Mutating a minibinder against 5-formyltetrahydrofolate cyclo-ligase

The target was 5-formyltetrahydrofolate cyclo-ligase from Gammaproteobacteria.

Target sequence: MPDPASNVNAEQATRQAFRQQLRLRRQALSQQEQKRASEQVSERLLDYITANSHQRIALFFANDGEINLVPLVNALWQQQRQTAAPILHPVCAGHLLFLAYHANSLMHENRFGIPEPVLRCDEVMPLSQLDLILTPLVGFDAAGNRLGMGGGFYDRTLSGWAQGRYPNLSVAGVAHDCQFVDTLPHAAWDVPLPTIITPSKTLSF

Starting minibinder sequence: MEDEEEEERARRLLEKVKRIILEIYDELRAARGFSKEILRKLKRFALRQYESQFGDAPPEIFEEIKRELVKMLDSLR

Co-folded model of the target and the binder:
Amino acid sequence: MPDPASNVNAEQATRQAFRQQLRLRRQALSQQEQKRASEQVSERLLDYITANSHQRIALFFANDGEINLVPLVNALWQQQRQTAAPILHPVCAGHLLFLAYHANSLMHENRFGIPEPVLRCDEVMPLSQLDLILTPLVGFDAAGNRLGMGGGFYDRTLSGWAQGRYPNLSVAGVAHDCQFVDTLPHAAWDVPLPTIITPSKTLSF
Amino acid sequence: MEDEEEEERARRLLEKVKRIILEIYDELRAARGFSKEILRKLKRFALRQYESQFGDAPPEIFEEIKRELVKMLDSLR
């Protein structure tokens, strides 16, 4: 019989190898390719948001070659829609808290060097007040499996959503087209998302 | 008249803070790993947020509103 500890180690090593490969793929995109992808995905996201009448949208700041959502943010503000940005949760380690994000938000960098709005309790947007959360990912496959950065922040933060506690909240992954693989490891994957949006496609699972 | 306006503003902010803290509490209770230590941290966070946002209120208003917040926090498991 296979050793369970050995299987877990082999699965983690395989996931690490995929993370490394896929991060290199997106890091290899030129600035012009990144800009084009950013514009294309933002247009597709705006169509998706409009078709679903989403008014309060949580998004992320691009890090480590992630797709840039600034064109989307600007368009949402021009349409008078509300946006939120994640911060490291001040109470529960490994979780995210979402804060209202607007053009005059005071900003700082967290311990990972990622921008965050400065925390004000009256700016918190709980999951119950959000219509859509856009989450980053490192890789995805044709079955809707996804691979995150390994820290588990979105998985922990969205665990209640995954259990059906927020029926009016939609969650969609956002990624570059190059982050697709044919098959991700099944036994070690994170919770699948129902929707993944790339510059070229809106995928439902 | 200005004291009455200040009290009304302070109470609106208190209700907003209370609602947000209750929403955070509900989110954390639903999350894997909720504990009495997490609950204590949330209560401390709520009190710090109250003090940072209401600290310039007249002292009577500040203390009255603080007692309401503490009562709500004590009702959490």

Every structure and binding effect described here was predicted by computation, and none was measured.

1. The first candidate, E27→A in the binder's first helix, was predicted to be strongly deleterious. In the starting design, this glutamate lay against target P126 and L127 and hydrogen-bonded to the L127 backbone. Alanine has neither the reach nor the polar group for that job, which may explain the loss, although the mutant could not be placed reliably on the target. The starting design remained the current lead.

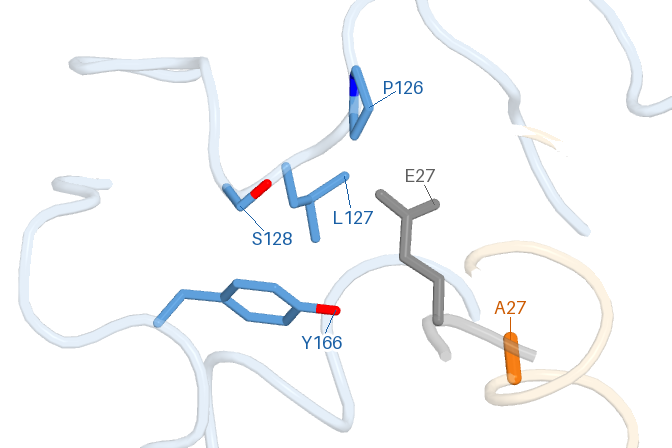
Binder E27→A near target P126, L127 and S128, with the old side chain gray, the new one orange and target residues blue. Throughout, dashed lines are the polar contacts of just the one model drawn; the description keeps to bonds found in a majority of the models.

2. E27→Q + I38→S, one mutation in each helix, was expected to give a much weaker binder. Q27 hydrogen-bonded to target H89, giving up the glutamate's contacts with P126 and L127. Binder I38 had rested on target C92, whereas serine only grazed V91. Several neighboring contacts also went, including binder I24 with target L97. The amide apparently could not stand in for the carboxylate, but either mutation could have caused the decline.

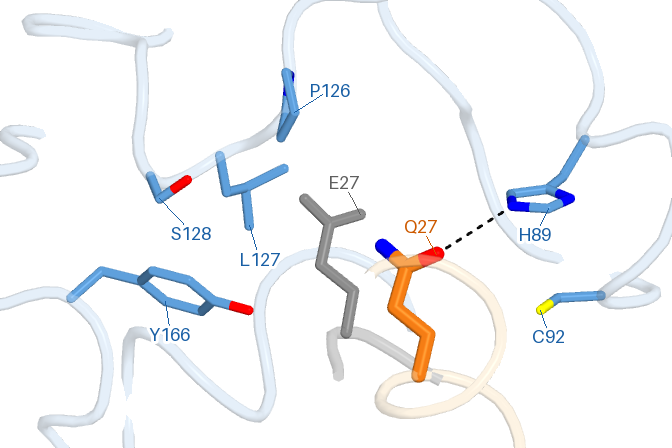
Binder E27→Q with target H89, P126, L127 and S128.

3. For A31→E + I38→E, the predicted effect was strongly negative. A31, in the binder's connecting loop, had touched target H95, while its replacement hydrogen-bonded to S159. E38 lost the isoleucine's packing against target C92, and binder E27 lost its bond to the L127 backbone. Putting charges at two nonpolar contacts may have shifted the binder, though their effects could not be separated.

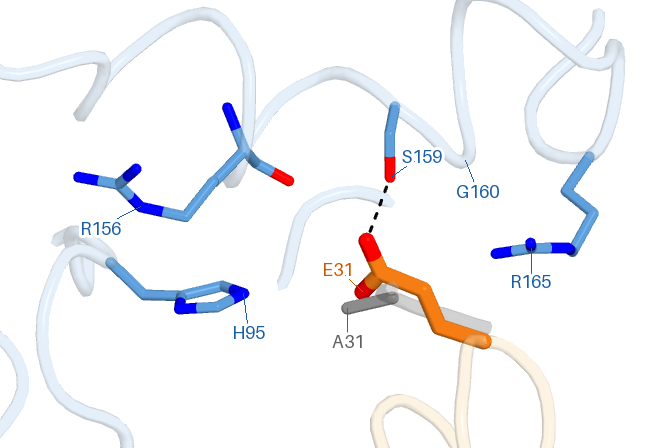
Binder A31→E with target H95, R156, S159 and R165.

4. L28→R, in the first helix, was predicted to weaken binding greatly. The leucine had nestled among target H89, V91 and C92. No dependable bound arrangement emerged for arginine, but a long, charged side chain is plausibly a poor match for this largely nonpolar patch of loop.

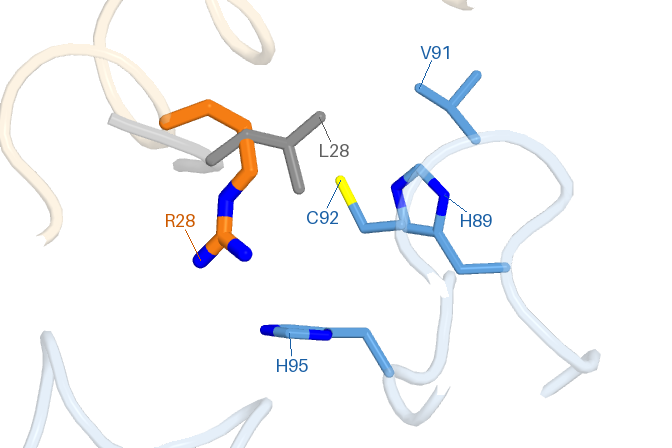
Binder L28→R with target H89, V91, C92 and H95.

5. Next came I21→V, also in the first helix, with a large negative predicted effect. Isoleucine had only brushed target C121, and valine made no consistent contact. So small a difference at the interface did not explain the result. The missing carbon may have mattered to packing within the binder itself.

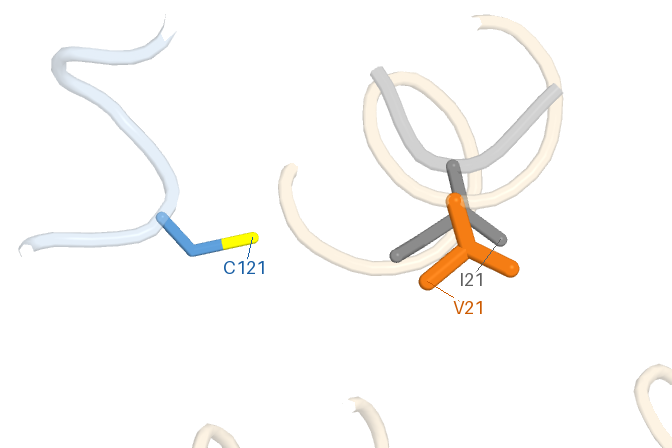
Binder I21→V beside target C121.

6. L28→M + A30→G, at the end of the first helix, was predicted to be deleterious. Methionine kept the contacts with target V91 and C92 but not H89, and glycine scarcely reached target R165, where alanine had rested. Binder E27 also stopped packing against target P126 and L127. A looser fit at 28 or glycine's tendency to fray a helix could each have contributed.

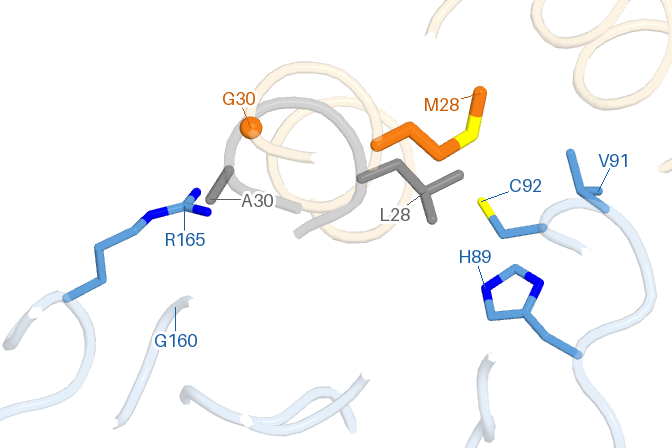
Binder L28→M + A30→G with target H89, V91, C92 and R165.

7. The candidate I24→R + A31→V was expected to be a far weaker binder. I24, on the first helix, had sat against target L97 and V124, and A31 against H95. The mutant's position on the target was uncertain. A charge facing two hydrophobic side chains seemed the likelier problem, but the bulkier valine in the binder's loop could not be ruled out.

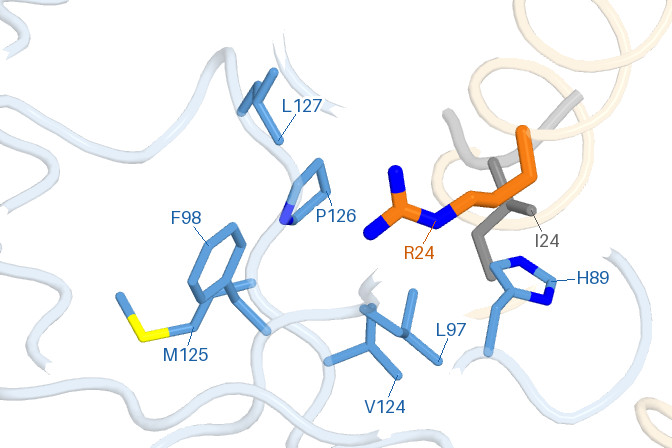
Binder I24→R with target H89, L97, V124 and P126.

8. In the second helix, Q49→M had a negative predicted effect. Glutamine had both touched target C121 and hydrogen-bonded to its backbone. Methionine, similar in length but nonpolar, kept only the packing. Meanwhile C121 gained a contact with binder Q53 and lost one with I20. The lost hydrogen bond probably went uncompensated in this candidate.

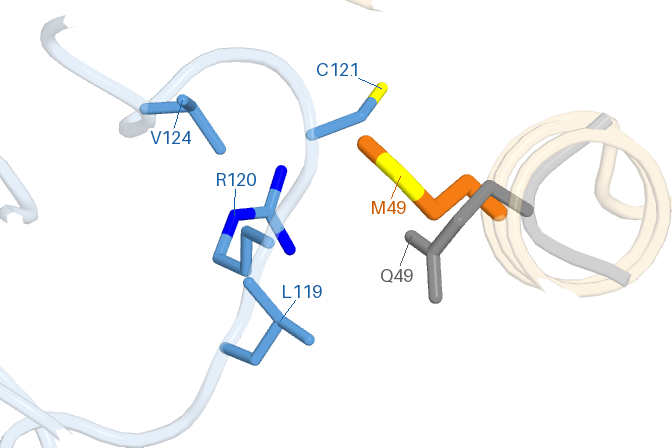
Binder Q49→M with target L119, R120, C121 and V124.

9. L28→M + Q49→R was predicted to weaken binding severely. It altered the binder's contacts with both the target's H89 to C92 loop and C121, and no trustworthy complex resulted. Arginine might have been unwelcome near the positive charge of target R120, but neither mutation was tested alone.

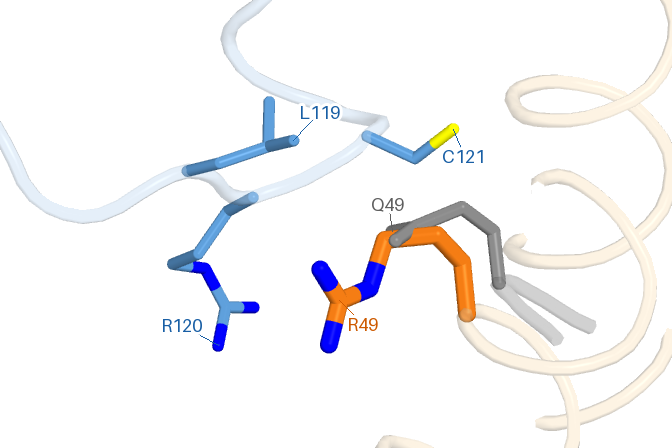
Binder Q49→R with target L119, R120 and C121.

10. I24→D was predicted to be highly deleterious. Aspartate left target L97 and V124 to touch and hydrogen-bond with H89. Binder E27 formed a salt bridge with target R165 but let go of P126 and L127. The new polar interactions apparently could not repay those losses, suggesting that hydrophobic packing at 24 also helped hold E27 in place.

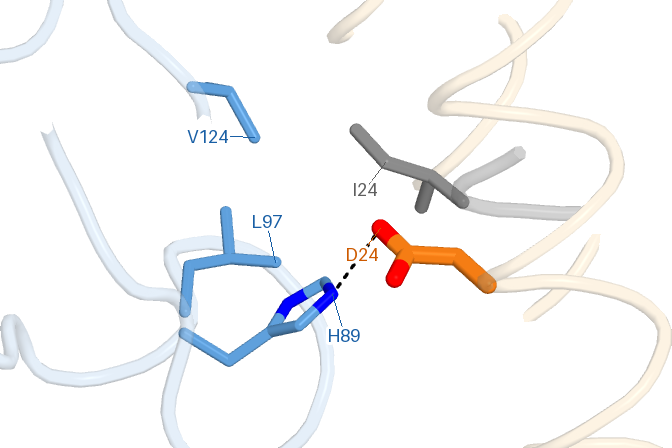
Binder I24→D with target H89, L97 and V124.

11. With K41→R + F45→Y, both in the second helix, the candidate was expected to be a weaker binder. Lysine had hardly reached target V91, while arginine lay against it and bonded to its backbone. Tyrosine kept the phenylalanine's contacts with target P90, V91 and L119. These contacts did not explain the decline, although a hydroxyl brought onto a nonpolar surface might carry a cost.

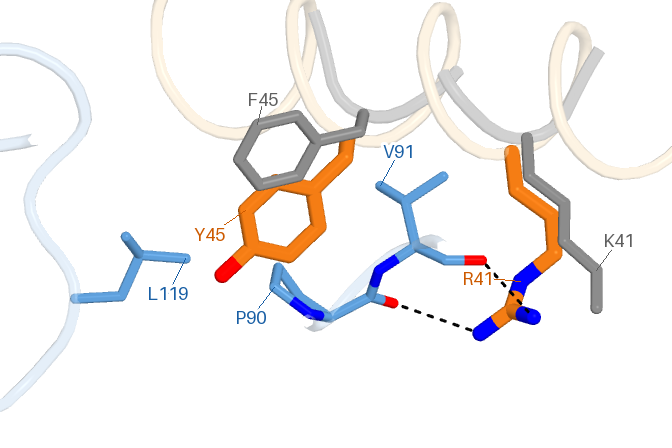
Binder K41→R + F45→Y with target P90, V91 and L119.

12. F45→W + Y50→F, again in the second helix, was predicted to be beneficial. Tryptophan still covered target P90, V91 and L119 and extended to C121. Binder Q53 gained packing against target D122, while Q49 lost its bond to the C121 backbone. Position 50 had no consistent target contact before or after. The larger ring at 45 was a plausible source of the gain, but an indirect effect of F50 remained possible. Both mutations were carried forward in the current lead.

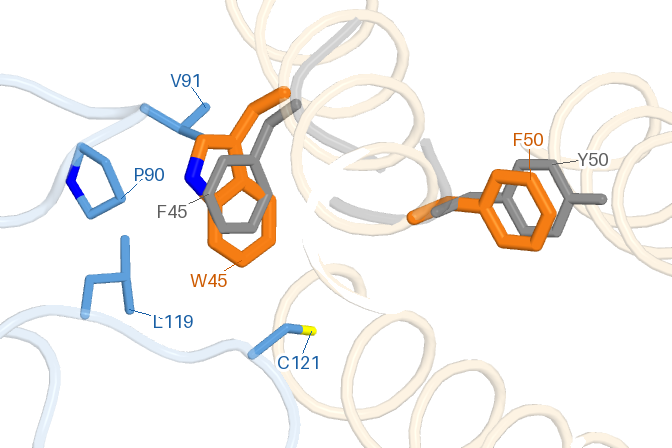
Binder F45→W + Y50→F with target P90, V91, L119 and C121.

13. On that background, E23→R in the first helix had a strongly negative predicted effect. Glutamate had leaned on target P126 and hydrogen-bonded to S128. Arginine kept only the proline contact, and a hydrogen bond between binder Q53 and target D122 also disappeared. The serine seemed better served by a carboxylate, which readily accepts a bond from a hydroxyl.

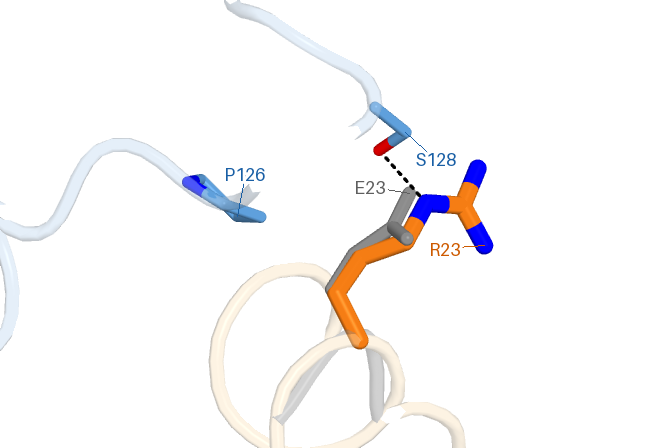
Binder E23→R with target P126 and S128.

14. E23→M + K41→Y was expected to bind far more weakly than the current lead. Methionine removed the group that had bonded to target S128, and tyrosine put a bulky ring where lysine had just skimmed V91. The modelled complex was too uncertain to show new contacts. Losing the carboxylate was a reasonable explanation, though tyrosine may have added to the damage.

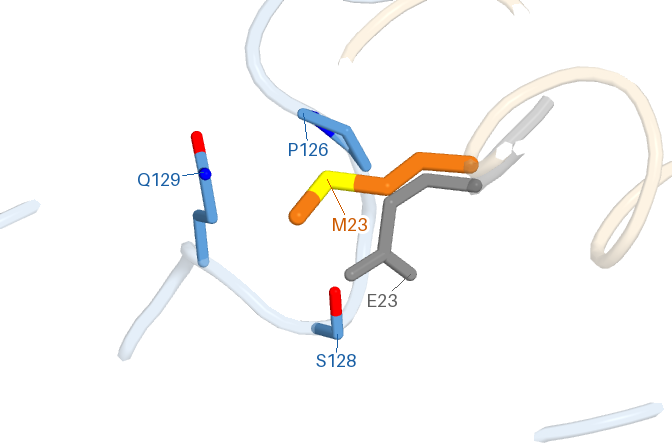
Binder E23→M with target P126, S128 and Q129.

15. For L28→K, the predicted effect was large and negative. In the current lead, the leucine lay against target H89 and C92, whereas the lysine mutant found no convincing placement. As with arginine, the likely difficulty was a charge at a site suited to a branched, nonpolar side chain.

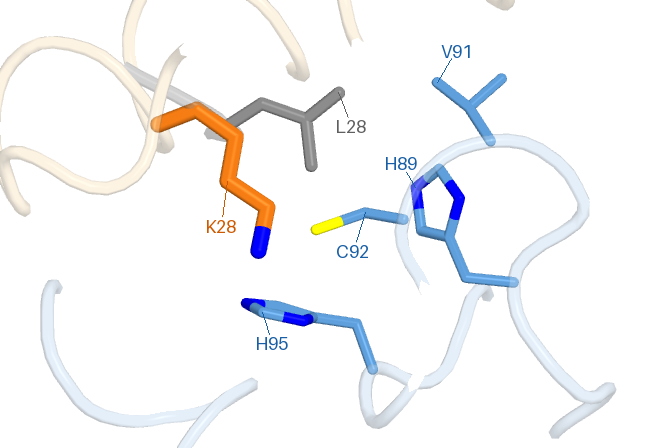
Binder L28→K, laid onto the current lead's pose, with target H89, V91, C92 and H95.

16. E23→H was predicted to weaken binding sharply. Histidine stayed against target P126 but made no bond to S128. Target D122 also lost its packing with binder I20 and its hydrogen bond with Q53. Since arginine had likewise kept the proline contact, packing alone appeared insufficient at 23 without the glutamate's charge or hydrogen bonding.

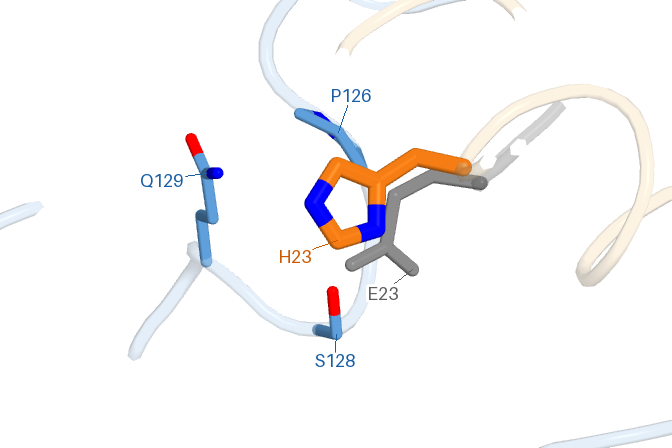
Binder E23→H with target P126, S128 and Q129.

17. L42→F, in the second helix, was predicted to strengthen binding. Both side chains rested on target V91, so the changes in partners lay elsewhere. Binder E23 gained a hydrogen bond to target Q129, and binder Q53 gained one to the L119 backbone. Target D122 picked up binder V17 while losing its packing with K16 and its contacts with Q53. The larger ring may have settled the helices into a more favorable position. F42 joined W45 and F50 in the current lead.

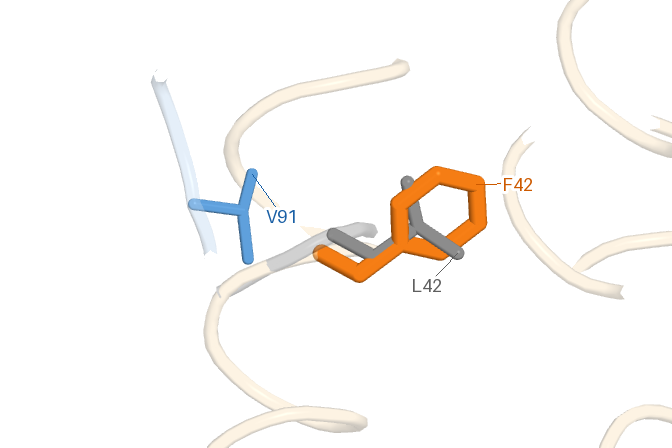
Binder L42→F beside target V91.

18. L28→R, now made in this updated lead, was again predicted to be strongly deleterious. This time the arginine could be placed, and it kept target C92 but lost H89. Binder E23 also lost its bond to target Q129, and binder W45 and L13 lost their respective contacts with C121 and D122. A mismatch at 28 thus seemed to disturb both helices, and the current lead was retained.

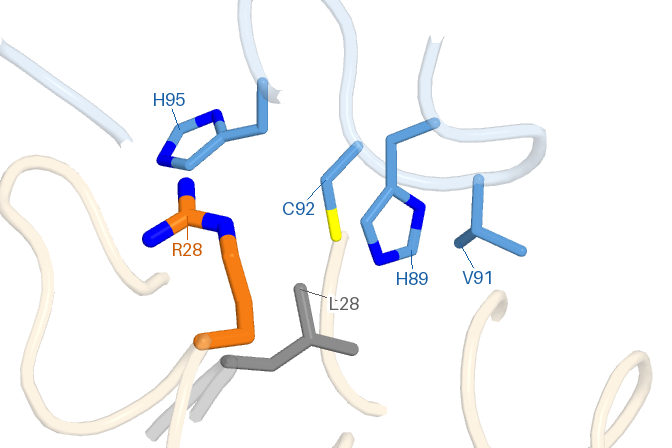
Binder L28→R with target H89, V91, C92 and H95.

The best design overall was candidate 17, carrying L42→F + F45→W + Y50→F. It was expected to be a much stronger binder than the starting design, and its interface was modelled with confidence.

Final minibinder sequence: MEDEEEEERARRLLEKVKRIILEIYDELRAARGFSKEILRKFKRWALRQFESQFGDAPPEIFEEIKRELVKMLDSLR

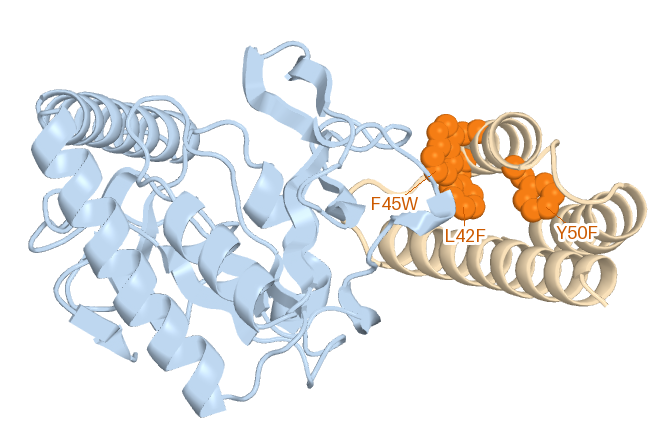
The whole final complex, with the target pale blue, the binder pale orange and the side chains from L42→F + F45→W + Y50→F as orange spheres.

So what did this target want from a binder? On the first helix, the predictions favored two branched hydrophobic residues: I24 against target L97 and V124, and L28 against H89 and C92. Beside them they favored two glutamates, E23 bonding to target S128 and Q129, and E27 to the L127 backbone.

On the second helix, they favored large aromatic side chains: F42 on target V91, and W45 across P90, V91, L119 and C121, although W45 was only ever tested together with F50. Binder Q49, Q53 and F54 completed the modelled contacts around target C121, and glutamine was preferred to methionine at 49.

The predictions argued against charges at binder positions 24 and 28, against replacing either glutamate, and against shortening I21, despite its marginal contact. Polar residues at 38, glycine at 30 and tyrosine at 45 were also suspect, though each appeared only alongside another mutation. New hydrogen bonds did not bring a predicted gain when they came at the expense of the first helix's existing contacts.